Student: Which surface does this 94-residue minibinder cover on its target, a head-tail connector protein from Eubacteriales?

Target sequence: MELIDDAMQYAHAEESKDQVQPLFDAVYAYITNAIEEKDPEKNDNNPIFRLAVKMLFAQWYDDRSQEKGLSKLAFGLRAVIDQIQNGSGGDENAGG

Starting binder: SNDVSLQTQIELLKEMRKKEKDPEKKAQLQEAIEALKAQEEHTRSPLVLFVLIAWLIFGSEKLEKIFEKVKKAKELTPELKQEAYNVVREIINN

The predicted pose of the binder on its target:
């Protein structure tokens, strides 16, 4: 089973794969940035890596849908996902 | 296939599961135990992922803080590993 399908099933996701793909990619990148192994073939076949991805995906998915999450990771990730989806790095703040 | 660090993580998860009263958390702990047992090829990332999974199950601020520390560490020293395990043991005893 592909990891994104496993994660969607674990989270009971109601949206299509296309709609949650950006969230999944953010989760995947967050975890791979936290570890030394970068090879997707090794990571996708690593049982503990797969579990971490789908659990974090489910938590961030639930946080996004219900706004009941208390994790600082969930809020930080939402900001990163929003920036990636908008495709804009433009800093229009006063510092700009 | 398993090294000493991996067996320590499995033992801690088993203790957590034994004391856990919430059926959902018990199931998540069992799933984590099975995942660690199935891991044969790589031990490089087990500590970081172990701490992350524990944090996702229990939501403790101490687990969050130790996760951030192990994530930022350039080297996973024996002292840092012991610190992480001590945090998990506190969760078990509480």

Tutor: It covers a largely hydrophobic patch of helices, including target Ile31, Ile48, Leu51 and Met55, along with a loop carrying Ile35, Glu36 and Glu37. The binder meets this surface with helices 2, 3 and 4. Every structure and binding outcome here comes from computation, not from experiment.

Student: Each candidate is compared with the baseline, the best design so far. What happens with the mutation L49A?

Tutor: Binder Leu49, on helix 3, rests against target Ile35, Ile48 and Phe49. With alanine, predicted binding is weaker, and the starting design remains the baseline. The model cannot place this candidate reliably, but a lone methyl group probably leaves empty the hydrophobic space that leucine fills.

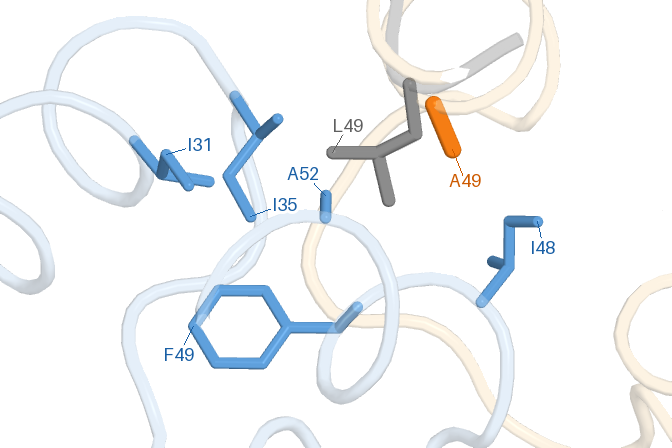
L49A is laid onto the earlier design's pose, with the old side chain gray, the new one orange, and target Ile35, Ile48, Phe49 and their neighbours blue. These views use one predicted model apiece and draw its polar contacts as dashes; the description keeps to bonds found in a majority of the models.

Student: What about A38E, on helix 2?

Tutor: Binder Ala38 touches target Pro47. The mutation is predicted to be harmless, but brings no gain and is not kept. Glutamate still meets Pro47, while binder Gln28 picks up target Met55 and binder Phe67 picks up target Ala34. The site may be open enough for the charge to stay in water.

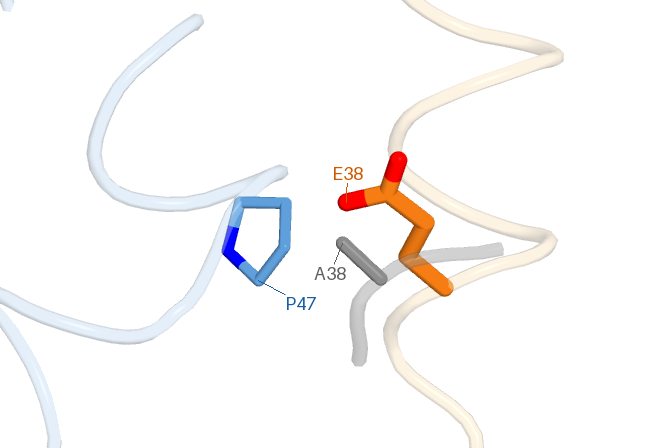
A38E is shown beside target Pro47.

Student: L52I moves the branch point of a side chain. How does it fare?

Tutor: Binder Leu52, on helix 3, lies against target Ile31. Predicted binding is about the same, so leucine stays. Isoleucine only grazes target Ala52. Elsewhere, binder Phe67 gains target Ala34 and binder Ile53 loses target Met55. The interface seems able to adjust to a different hydrophobic shape here.

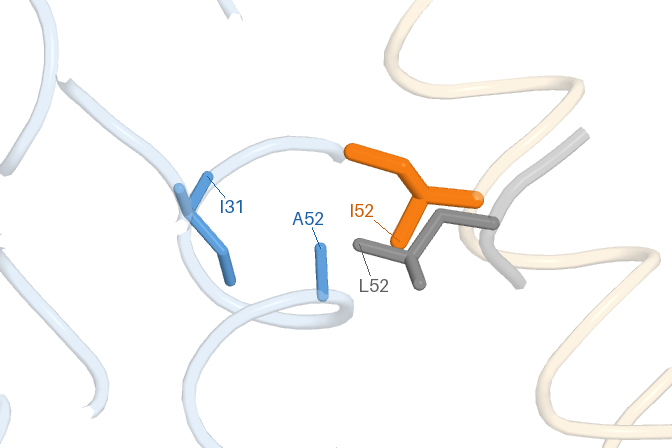
L52I is shown with target Ile31 and Ala52.

Student: And R44F?

Tutor: Binder Arg44, at the start of helix 3, has no lasting contact with the target. This candidate is predicted to bind far more tightly and becomes the baseline. Phenylalanine lies against target Glu37. Although glutamate ends in a charge, its stem is made of methylene groups, and a stiff ring may settle against that surface more readily than a flexible arginine does.

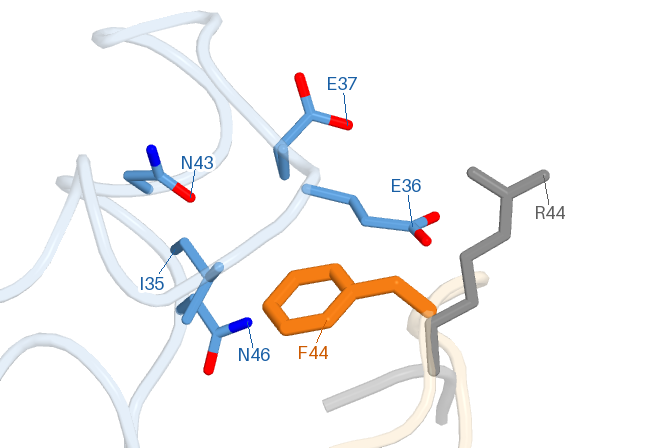
R44F is shown with target Ile35, Glu36, Glu37, Asn43 and Asn46.

Student: What does S45D do next door?

Tutor: Binder Ser45 also lacks a consistent partner on the target. Aspartate is predicted to be helpful, and it joins Phe44 in the baseline. It finds no steady partner either, and binder Glu64 loses contact with target Phe75, so the contacts do not explain the gain. One possibility is that the negative charge stabilizes the amino end of helix 3, as aspartate often does in helices.

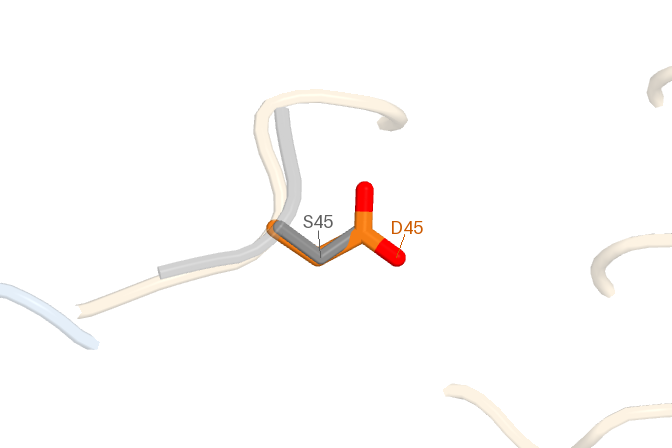
S45D is shown with no target residue near enough to draw.

Student: Back at position 49, what comes of L49Q?

Tutor: In the baseline, binder Leu49 still sits among target Ile35, Ile48 and Phe49. By the model, the glutamine candidate is far less likely to bind, and it is dropped. No dependable arrangement of the complex emerges. Taken with alanine, this suggests that the site needs both bulk and nonpolar character, since burying an amide costs its hydrogen bonds to water.

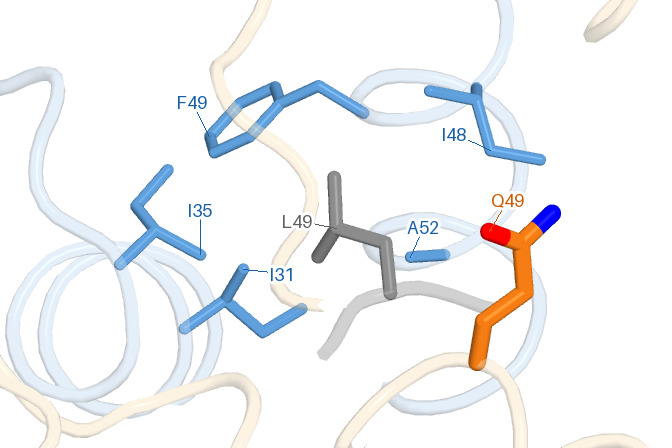
L49Q is laid onto the earlier design's pose near target Ile35, Ile48 and Phe49.

Student: How about I53E, a helical turn further along?

Tutor: Binder Ile53 contacts target Ile48, Leu51, Ala52 and Met55. Predicted binding is much weaker with glutamate, so isoleucine stays. The binder's position becomes uncertain. A likely cause is the cost of burying a carboxylate among side chains that cannot balance its charge.

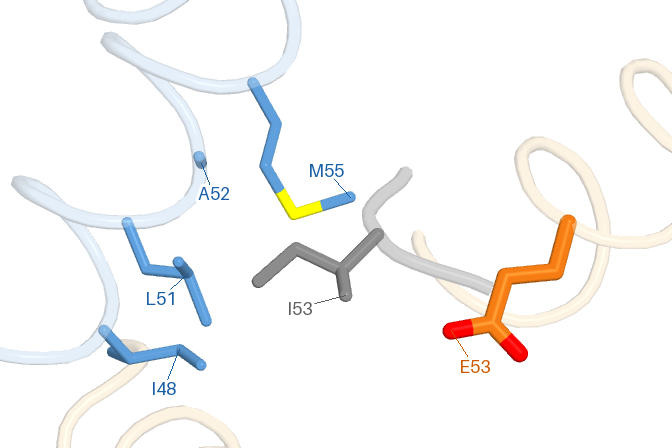
I53E is overlaid on the earlier design's pose with target Ile48, Leu51, Ala52 and Met55.

Student: What is the prediction for L56Q?

Tutor: Binder Leu56, further down helix 3, presses against Met55 and the target's own Leu56. The candidate is predicted to bind far worse and is set aside. The model finds no convincing fit, probably because a polar amide is a poor substitute for leucine against these greasy side chains.

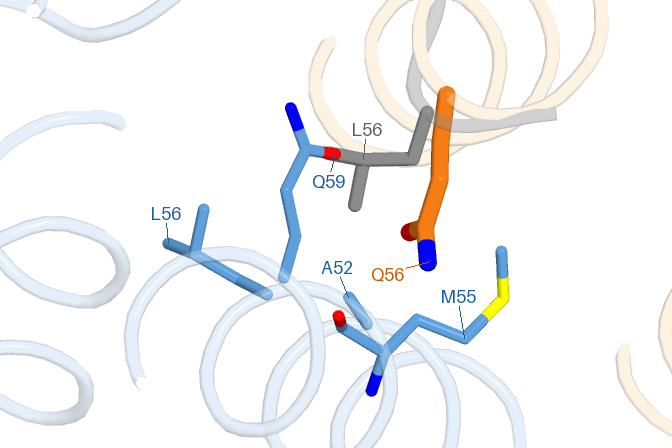
L56Q is laid onto the earlier design's pose beside target Ala52, Met55, Leu56 and Gln59.

Student: And L56R, with a longer, charged side chain?

Tutor: It replaces the same leucine against target Met55 and Leu56. It is predicted to be very harmful, and the baseline holds. There is again no trustworthy bound structure. Arginine's hydrocarbon stem apparently cannot make up for its charged tip, and both results point to a need for nonpolar packing.

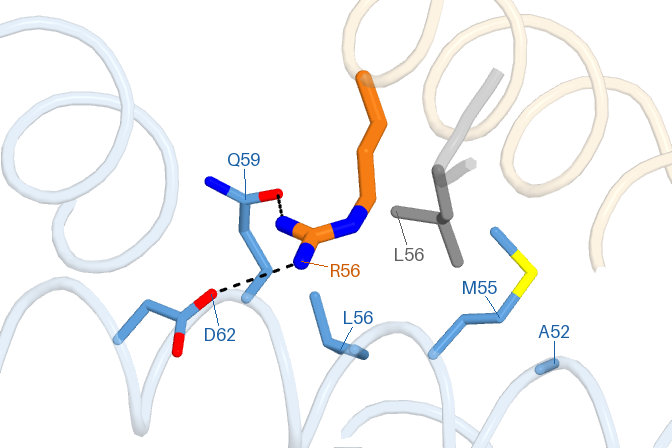
L56R is shown with target Ala52, Met55, Leu56, Gln59 and Asp62.

Student: F44Y adds a hydroxyl to the ring. What follows?

Tutor: In the current baseline, binder Phe44 touches target Ile35, Glu37 and Asn46. Predicted binding is stronger with tyrosine, which is carried forward alongside Asp45. Of those partners, the ring keeps only Glu37, while the backbone of binder Leu56 gains a hydrogen bond to target Gln59. That bond may contribute, and the hydroxyl may suit this polar edge of the site.

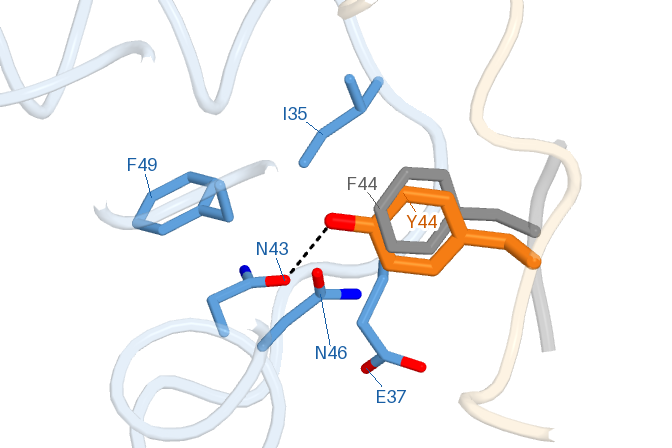
F44Y is shown with target Ile35, Glu37, Asn43, Asn46 and Phe49.

Student: How does I53Q turn out, given that glutamine is uncharged?

Tutor: It replaces the binder isoleucine that spans target Ile48, Leu51, Ala52 and Met55. The candidate is predicted to bind much more weakly and is not kept. Glutamine holds on to Ile48 alone, and binder Gln28 loses target Met55. So charge is probably not the whole problem with glutamate, as this site seems to disfavor a neutral polar group too.

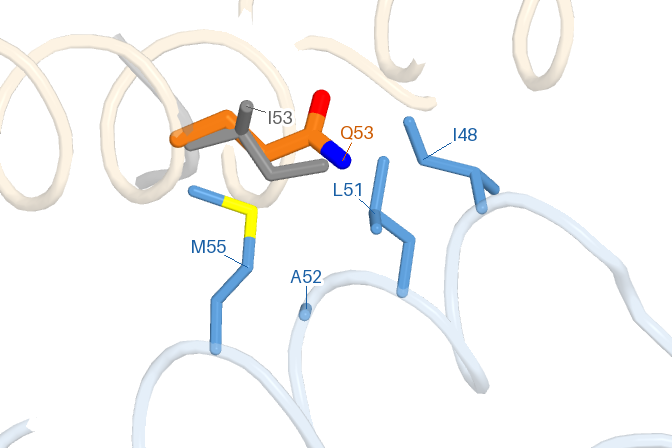
I53Q is shown among target Ile48, Leu51, Ala52 and Met55.

Student: What happens with L52E?

Tutor: Binder Leu52 leans on target Ile31. Glutamate makes the candidate much less likely to bind, by the model, so leucine remains. The complex is too uncertain to read contacts from. Since isoleucine is tolerated, hydrophobic character probably matters more here than exact shape.

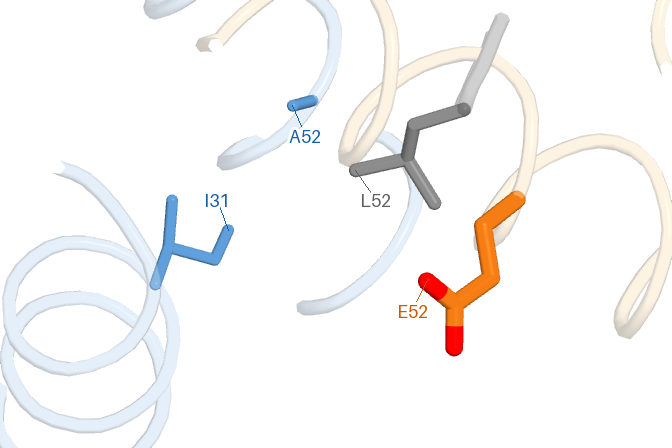
L52E is overlaid on the earlier design's pose near target Ile31 and Ala52.

Student: And H42Q, in the loop between binder helices 2 and 3?

Tutor: Binder His42 makes no regular contact with the target. Predicted binding is essentially unchanged, and the baseline keeps histidine. Glutamine does not engage the target either, which fits a position outside the interface.

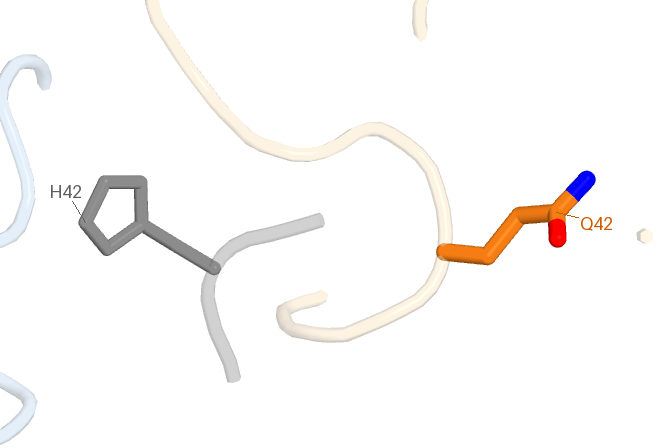
H42Q is shown with the old binder laid onto the new pose and no target residue close enough to draw.

Student: What does L36N do?

Tutor: Binder Leu36, on helix 2, touches target Ile48. The mutation is predicted to be harmless but no improvement, so it is left behind. Asparagine still reaches Ile48, though binder Ile53 loses its contact with that residue. Position 36 may be more peripheral than the helix 3 leucines, leaving an amide access to water.

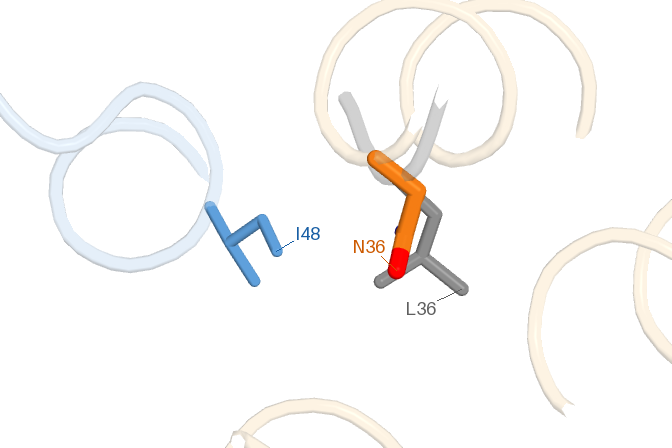
L36N is shown beside target Ile48.

Student: E31D keeps the charge on a shorter side chain. What is the result?

Tutor: Binder Glu31, on helix 2, hydrogen-bonds to target Tyr10 and rests against both Tyr10 and Leu51. The candidate is predicted to bind about as well as the baseline, which stays. Aspartate keeps Leu51 but loses Tyr10, and binder Gln28 loses target Met55. The hydrogen bond seems to add little overall, perhaps because water can replace it.

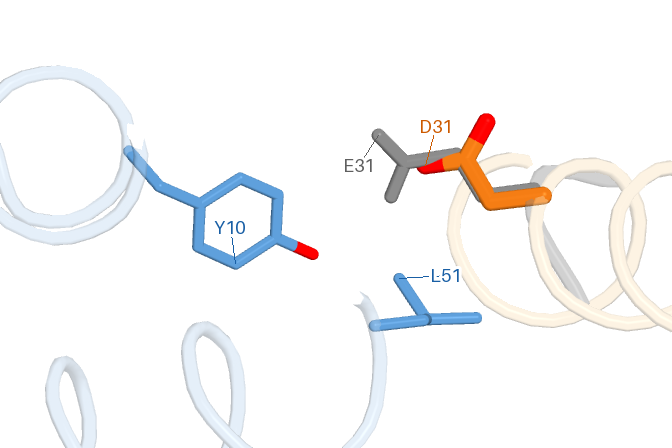
E31D is shown with target Tyr10 and Leu51.

Student: How does P46V fare?

Tutor: Binder Pro46, early in helix 3, only brushes target Ile48. With valine, the candidate is predicted to bind better and becomes the baseline. Valine makes equally light contact, and the changes lie elsewhere. Binder Glu31 gains a salt bridge to target Lys54, binder Tyr44 moves from target Glu37 to Glu36, and binder Asp45 now touches target Ile35. The backbone hydrogen bond from binder Leu56 to target Gln59 is lost. Removing proline's constraint on the backbone may let the start of the helix settle differently against the target loop.

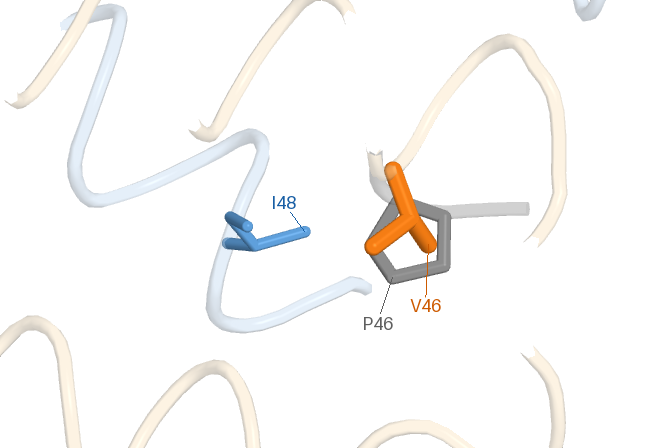
P46V is shown beside target Ile48.

Student: Which design comes out best overall?

Tutor: The P46V candidate, which differs from the start by R44Y, S45D and P46V. It is predicted to bind far more tightly than the starting design, and its interface is modelled with confidence.

Final binder: SNDVSLQTQIELLKEMRKKEKDPEKKAQLQEAIEALKAQEEHTYDVLVLFVLIAWLIFGSEKLEKIFEKVKKAKELTPELKQEAYNVVREIINN

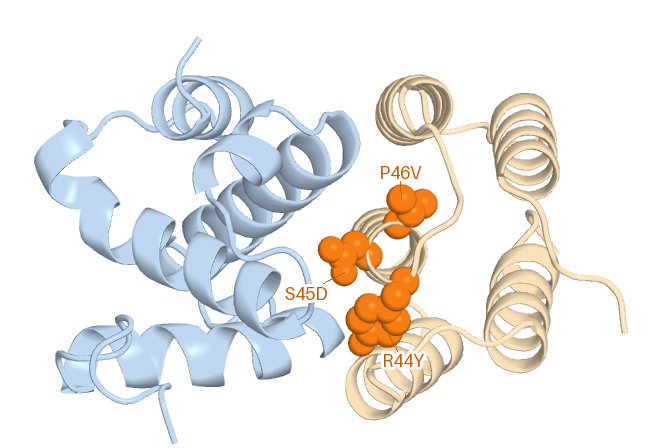
The whole final complex is shown with the target pale blue, the binder pale orange, and the side chains that differ from the start as orange spheres.

Student: So what does this target want from a binder?

Tutor: The predictions favor a hydrophobic face on binder helix 3. Leu49 meets target Ile35, Ile48 and Phe49; binder Leu52 meets target Ile31; and binder Ile53 and Leu56 cover the target helix around Met55. They disfavor every polar or charged replacement tried at those binder positions, as well as alanine at 49, while isoleucine is tolerated at 52.

Beside the target loop, they favor an aromatic ring at binder position 44, with tyrosine ahead of phenylalanine, then aspartate at 45 and valine over proline at 46. In the final model, binder Asp45 hydrogen-bonds to the backbone of target Glu36 and Glu37, despite the nearby like charge of Glu36. Binder positions 31, 36, 38 and 42 each accept the one substitution tried, without benefit. What the predictions favor, then, is refining the start of helix 3 while keeping polar groups off its hydrophobic face.